User: The target is a C6 domain-containing protein from Steinernema.

Target sequence: MFLAPALLLLLFSKTGFGCIATKNTPGPVAPTKCNQCGDNIRKHETPEDGVPRKAIERDERRQGADGCNRRVIGCDGVPNAQDLFLQWNLMEAGTTRVEGQFDRVDQELECDAQGRWTILREKEKIPITDVECMSV

Starting nanobody, numbered sequentially along the chain: QVQLVESGGGLVQAGGSLRLSCAASGFPLRDYFSAWYRQAPGKEREWVAAIFGRGSTTKYADSVKGRFTISRDNAKNTVYLQMNSLKPEDTAVYYCYVAYQGAYWGQGTQVTVSA

The two are predicted to dock like this:
């Protein structure tokens, strides 16, 4: 390599080398806090005004192969349950349920580039801030 | 096309009764959590009543217990709120909510209870 005037003549520059193209081609900038999601989901586990909330029984984190965090939140139905679901963002982001099954429900969440836990709903990633489990 | 349409609101004197209806279209209502909420001017939306599963479990806020009854007619795909012994404090916009995989809210119906 030359750096004219390179100063260094020719091939050896202060830019050291073997890899001028690689030195001058930085990889894509990945704007990500997707490994920085914390405990930023409020759990509503106390029954209020007869609302049949129960404890969140599973809250497990892992790192995906892409280096981004994943989280599984879940709960179990009451004995002989007639309904069981997770409700997101105090009724603003829908529910997770298993049709016809009231023993167990789980939802996987993904940490997004802004460090927010998200759920995919109808091809849109929805940031999640609140969860509750209901069973009757 | 999922749609919730509320009706039955209006002006009523204290001690009177109203029946609110929430007709669902685009999905069967029967097994899904359904609820009524209300919002008075300058206040946050508050829960009023809920019906779970196939209608075997109903729950009520303490402020309406004994006066309001939630019910569901699966043949008409409609949720009802029967409101008896109405008080001025019950004045609000009443909203129907159905928890399917999406969150579905009605547009609201005004209830006004005069002294």
């Amino acid at each position: 390599m030359f750096l004219a005037p390179a100063l260094l003549l020719l091939l050896f520059s202060k830019t050291g080398f073997g890899c001028i193209a690689t030195k001058n081609t930085p990889g894509p900038v990945a704007p990500t806090k997707c490994n920085q999601c914390g405990d930023n989901i409020r759990k509503h586990e106390t029954p209020e005004d007869g609302v049949p909330r129960k404890a969140i029984e599973r809250d497990e984190r892992r790192q995906g192969a892409d280096g981004c965090n994943r989280r599984v939140i879940g709960c179990d139905g009451v004995p002989n349950a007639q309904d069981l679901f997770l409700q997101w963002n105090l009724m603003e982001a829908g529910t997770t349920r298993v049709e016809g099954q009231f023993d167990r429900v789980d939802q996987e969440l993904e940490c997004d580039a802004q460090g927010r836990w998200t759920i995919l709903r109808e091809k849109e990633k929805i940031p999640i801030t609140d969860v509750e489990c209901m069973s009757v | 096309q999922v749609q919730l349409v509320e009706s039955g609101g209006g002006l009523v004197q204290a001690g009177g009764s109203l029946r609110l209806s929430c007709a669902a279209s685009g999905f069967p209502l029967r097994d899904y959590f359904s609820a009524w909420y209300r919002q008075a001017p300058g206040k946050e939306r508050e829960w009023v009543a809920a019906i779970f599963g196939r209608g075997s479990t109903t729950k009520y806020a303490d402020s309406v217990k004994g006066r309001f009854t939630i019910s569901r007619d699966n043949a008409k795909n409609t949720v009802y709120l029967q409101m008896n012994s109405l008080k001025p404090e019950d004045t609000a916009v009443y909203y129907c909510y159905v928890a399917y995989q999406g969150a579905y809210w009605g547009q609201g119906t005004q209830v006004t209870v005069s002294a």

Advisor: All structures and binding outcomes here are computed predictions rather than measurements.

User: What happens with Y97F and G102Y in the binder's CDR3?

Advisor: Y97 hydrogen-bonds to target Q87 and rests against it and M91, while G102 grazes target G94. The pair is predicted to weaken binding. No reliable pose emerges; losing the tyrosine hydroxyl may matter, but either replacement could be responsible.

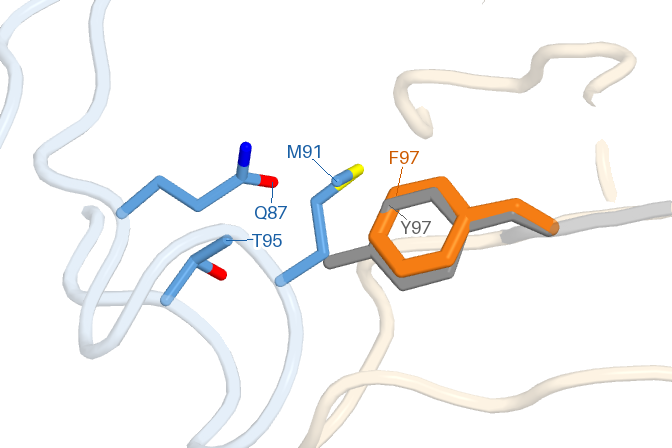
Y97F overlaid on the earlier pose near target Q87, M91 and T95, with the old side chain gray, the new orange and target residues blue. Throughout, dashed lines are the polar contacts of just the one model drawn; the description keeps to bonds found in a majority of the models.

User: What about A99H in the same loop?

Advisor: A99 lightly touches target Q87, T95 and R97. This variant ranks worse than the start. Its contacts are uncertain, but histidine may be too bulky for the space.

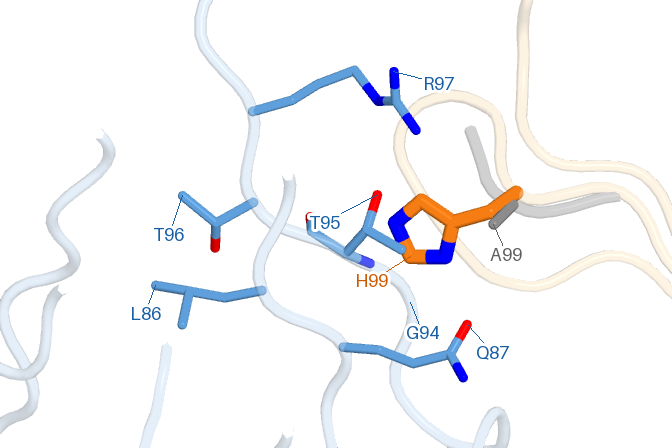
A99H overlaid on the earlier pose, near target Q87, T95 and R97.

User: And Q101D with A103G?

Advisor: In CDR3, Q101 has a backbone hydrogen bond with target R121, and A103 lies against target E92. Predicted affinity decreases. The binder cannot be placed confidently; glycine might loosen the loop, though its effect is not isolated.

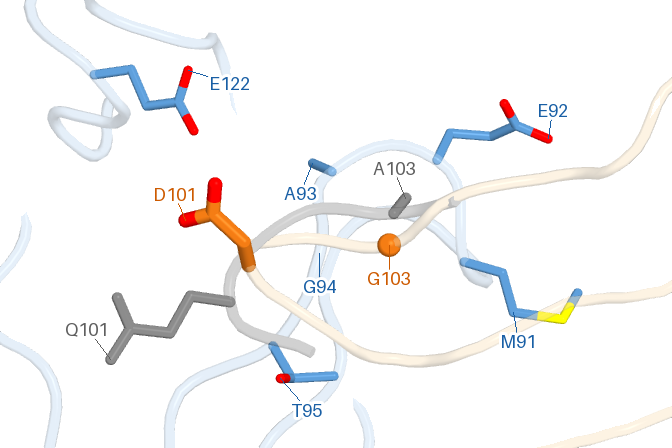
Q101D and A103G overlaid on the earlier pose, near target E92, T95 and E122.

User: How do D31N and G53S fare?

Advisor: D31 in CDR1 sits near the similarly charged target E99, and G53 in CDR2 makes a backbone hydrogen bond to target D83. Together the replacements are predicted to be deleterious. The pose is doubtful, but crowding by serine could outweigh any relief of repulsion.

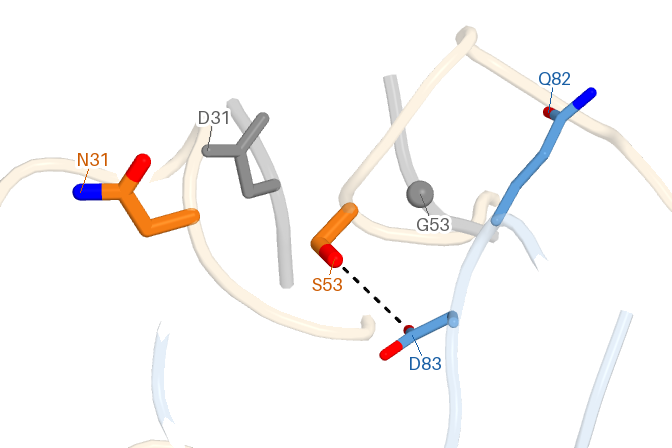
D31N and G53S, with target Q82 and D83.

User: What does Y97S do alone?

Advisor: It replaces the tyrosine that meets target Q87 and M91. Predicted binding is weaker. There is no dependable pose, but serine is probably too short to reproduce either the hydrogen bond or the ring's packing.

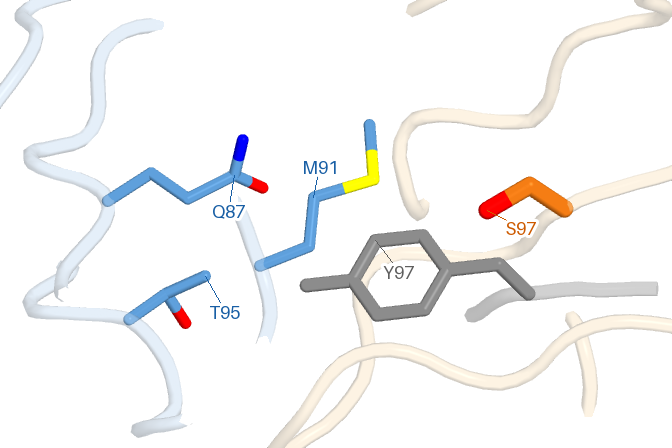
Y97S, with target Q87, M91 and T95.

User: What about Y32R plus F52I?

Advisor: Y32 in CDR1 leans on target R97 and hydrogen-bonds to E99; F52 in CDR2 nestles against target P52, F85 and V136. The variant ranks worse. Its contacts are unresolved, and losing either aromatic ring could explain the result.

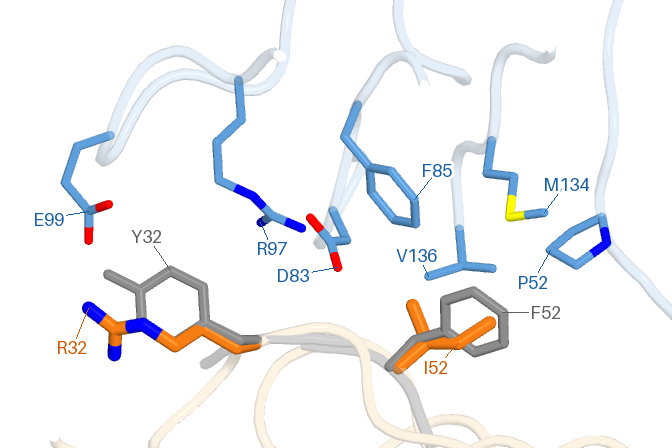
Y32R and F52I overlaid on the earlier pose, near target P52, F85, R97, E99 and V136.

User: And F52K by itself?

Advisor: This removes the ring from target P52, F85 and V136, and predicted affinity decreases, leaving the start as the incumbent. Placement is uncertain, but a charged lysine plausibly suits that nonpolar patch poorly.

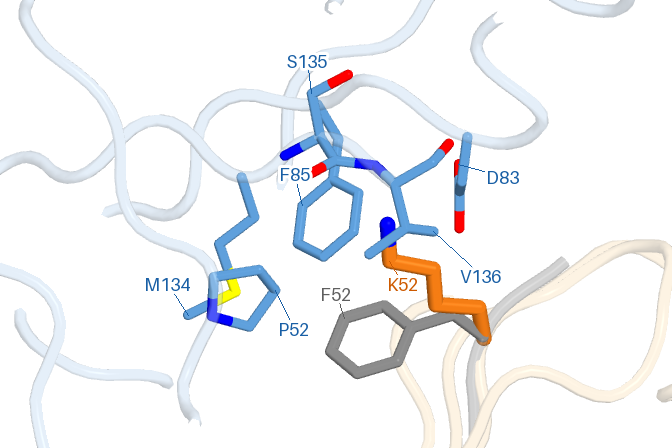
F52K overlaid on the earlier pose, near target P52, F85 and V136.

User: How does T57V in CDR2 do?

Advisor: T57 rests on target V136. The replacement is predicted to strengthen binding and enters the incumbent. V57 touches both target Q82 and V136, and exchanging a hydroxyl for a methyl probably improves the nonpolar fit. Elsewhere, binder R30 gains a salt bridge to target E99, while binder A99 and A103 settle against target T95 and A93, respectively.

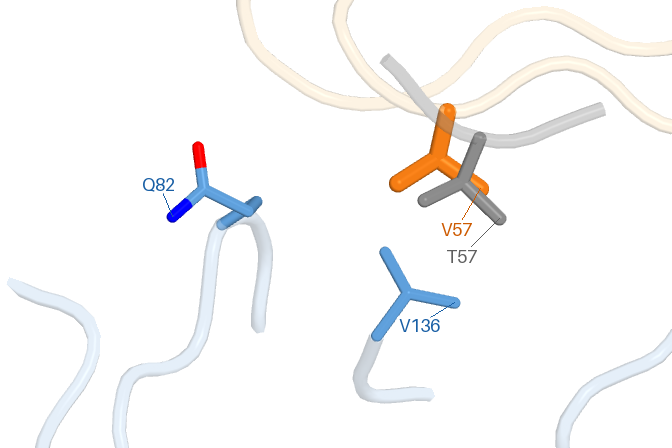
T57V, with target Q82 and V136.

User: What if F33D and G53D are added?

Advisor: F33 in CDR1 contacts target F85 and M134, and G53 has its backbone bond to target D83. Predicted binding is far weaker than the incumbent's. No trustworthy pose results, but either carboxylate could be costly, one facing nonpolar residues and the other an acid.

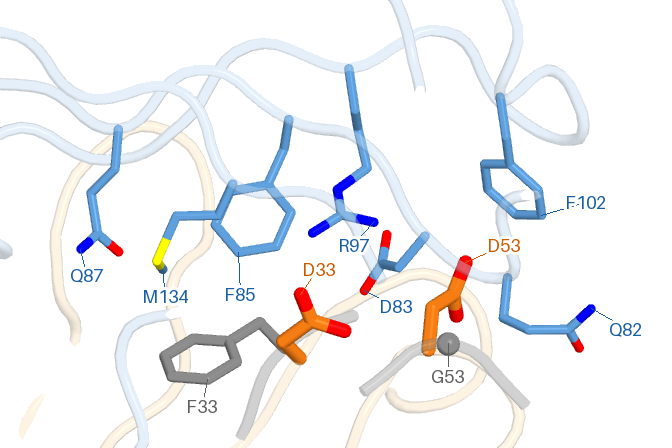
F33D and G53D overlaid on the earlier pose, near target D83, F85 and M134.

User: What about F33M with Q101E?

Advisor: F33 again starts against target F85 and M134, and Q101 has its backbone bond with target R121. Predicted affinity increases greatly, so both join T57V in the incumbent.

M33 keeps the contact with target F85. Binder Y100 and E101 gain backbone-to-backbone hydrogen bonds with target T95, and binder D62 gains a backbone bond to target D49. The binder loses the R30 salt bridge, the A99 packing and a hydrogen bond from S56 to target Q82. Flexible methionine may let CDR3 pair more closely with the target strand, but neither replacement can be credited alone.

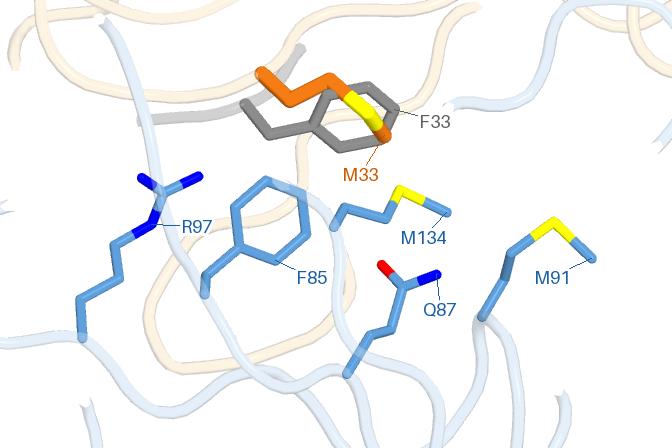
F33M, with target F85, Q87 and M134.

User: And D31R with F52G?

Advisor: D31 now brushes target R97, while F52 sits against target P52, D83, F85 and V136. This variant ranks far worse. Its binding mode is unclear; glycine could leave a cavity, and arginine could repel target R97.

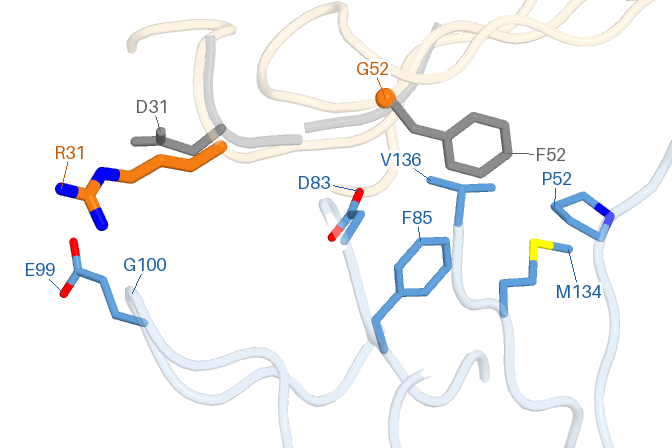
D31R and F52G overlaid on the earlier pose, near target P52, F85, E99 and V136.

User: What does F52I do on its own?

Advisor: It replaces the same ring on target P52, D83, F85 and V136, and is predicted to be strongly deleterious. The new contacts are unreliable, but since isoleucine is also hydrophobic, the patch seems to need phenylalanine's flat shape or reach.

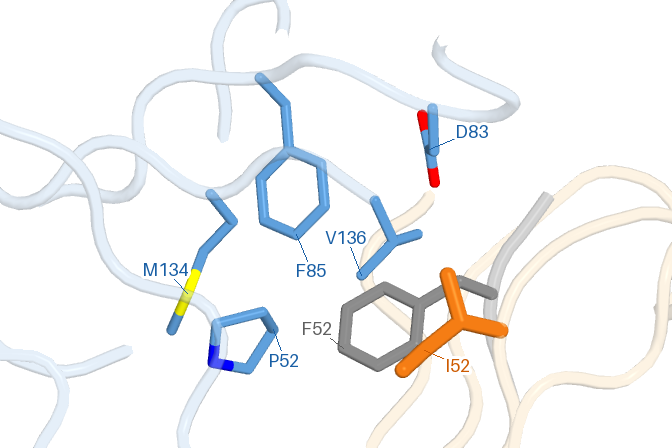
F52I, with target P52, D83, F85 and V136.

User: How about Y100T in CDR3?

Advisor: Y100 holds target T95 through backbone hydrogen bonds. Predicted binding is stronger, and this variant becomes the incumbent. T100 keeps the same bonds, so the contacts do not explain the gain. Threonine's preference for extended backbones may steady the strand pairing.

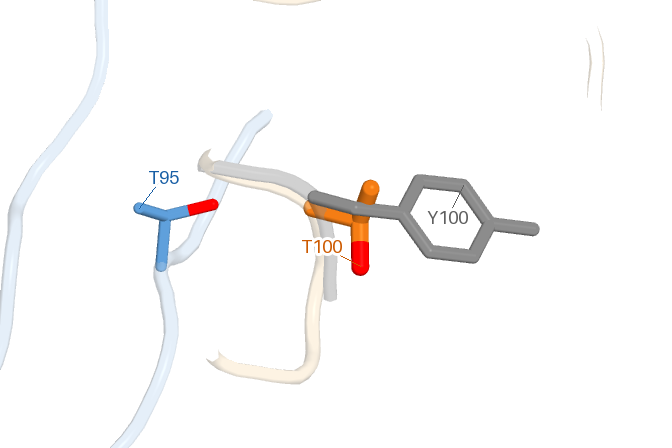
Y100T, with target T95.

User: What happens with R54S and G102R?

Advisor: R54 in CDR2 has no persistent target contact, and G102 skims target G94. The pair is predicted to be neutral and is not kept. S54 grazes target Q82, R102 grazes target G94 and E122, and binder E101 loses its backbone pairing with target T95. Both positions appear peripheral, though opposing effects could cancel.

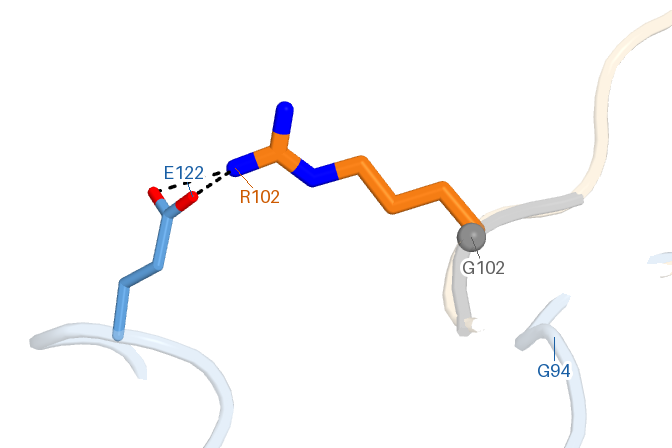
G102R, with target G94 and E122.

User: And L29I in CDR1?

Advisor: L29 makes no lasting contact with the target. Predicted affinity is essentially unchanged, so the incumbent stays. I29 makes none either, consistent with a conservative replacement outside the interface.

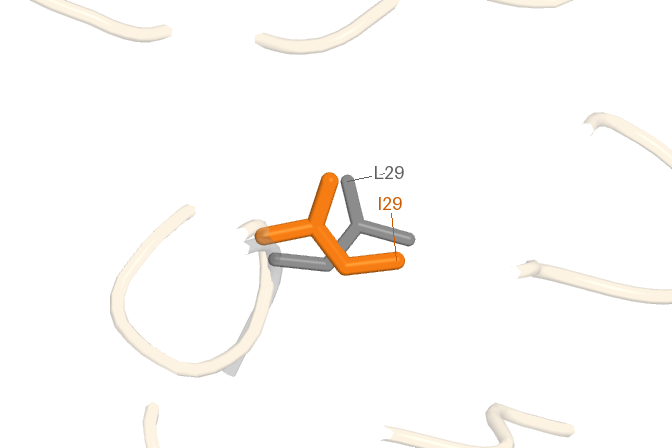
L29I, with no target residue close enough to draw.

User: What about D31G?

Advisor: D31 only brushes target R97. The replacement is predicted to weaken binding greatly. G31 has no stable target contact, binder K59 comes off target P52, and binder E101 loses its backbone pairing with target T95. The local contacts do not explain so large an effect; glycine may loosen CDR1 and shift how the binder sits.

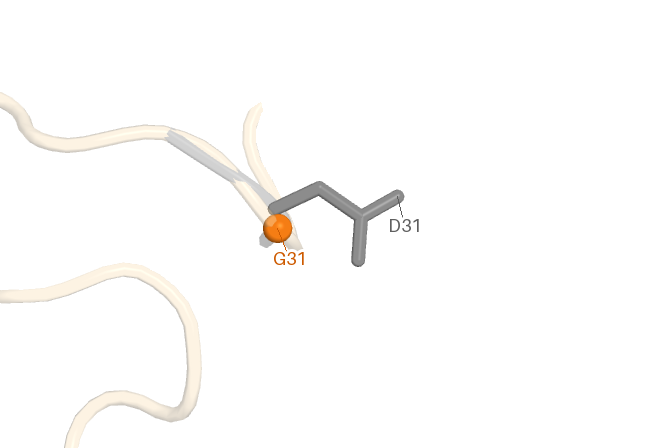
D31G, with the old binder overlaid on the new pose and no target residue close enough to draw.

User: How does S56G in CDR2 fare?

Advisor: In the incumbent, S56 does not consistently touch the target. The variant ranks about the same and is not carried forward. G56 also lacks a regular partner, suggesting the side chain is dispensable here.

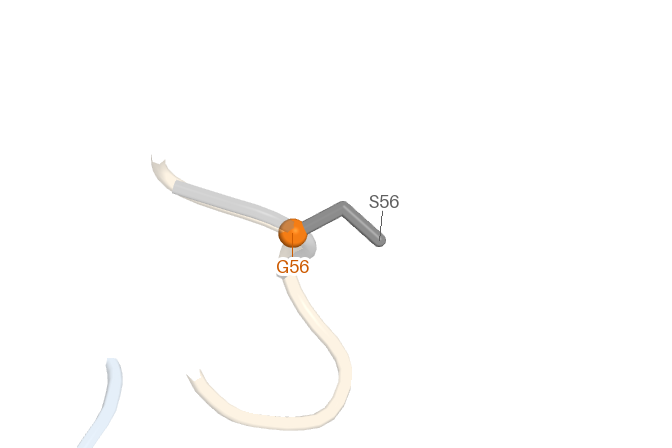
S56G, with no target residue close enough to draw.

User: Which design is best overall?

Advisor: The incumbent carrying F33M, T57V, Y100T and Q101E ranks far better than the start, and its interface is predicted with confidence.

Final sequence: QVQLVESGGGLVQAGGSLRLSCAASGFPLRDYMSAWYRQAPGKEREWVAAIFGRGSVTKYADSVKGRFTISRDNAKNTVYLQMNSLKPEDTAVYYCYVATEGAYWGQGTQVTVSA

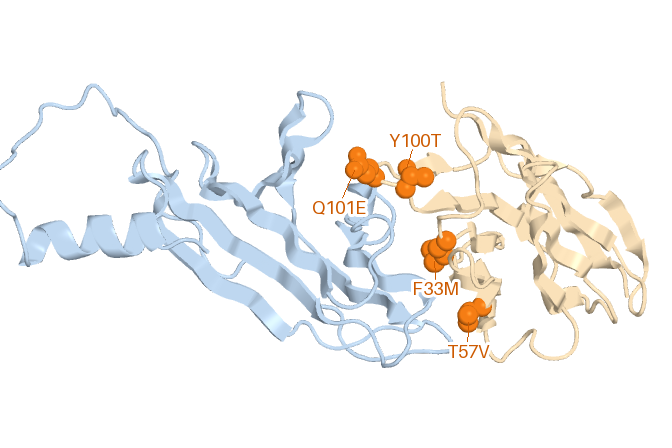
The whole final complex, with the target pale blue, the binder pale orange and side chains that differ from the start as orange spheres.

User: What does this target want from a binder?

Advisor: The predictions favor well-fitted nonpolar side chains over target P52, F85 and V136: aromatic F52, valine at binder position 57, and methionine at 33, the last supported only alongside E101. They also favor binder Y97, whose ring and hydroxyl engage target Q87. Target M91 is covered by that tyrosine and framework Y37 and W105, while framework W47 lies on target G50 and V51, though no variant tests these framework residues.

In CDR3, the favored arrangement pairs the backbones of T100 and E101 with target T95, with no need for a ring at 100. The predictions also favor keeping binder A99 small and retaining D31 despite its slight contact. Support for keeping binder Y32 on target R97, G53 by target D83 and A103 on target E92 comes only from paired replacements.

They disfavor charge on the nonpolar patch, loss of the ring at binder 52 or 97, histidine at 99 and glycine at 31.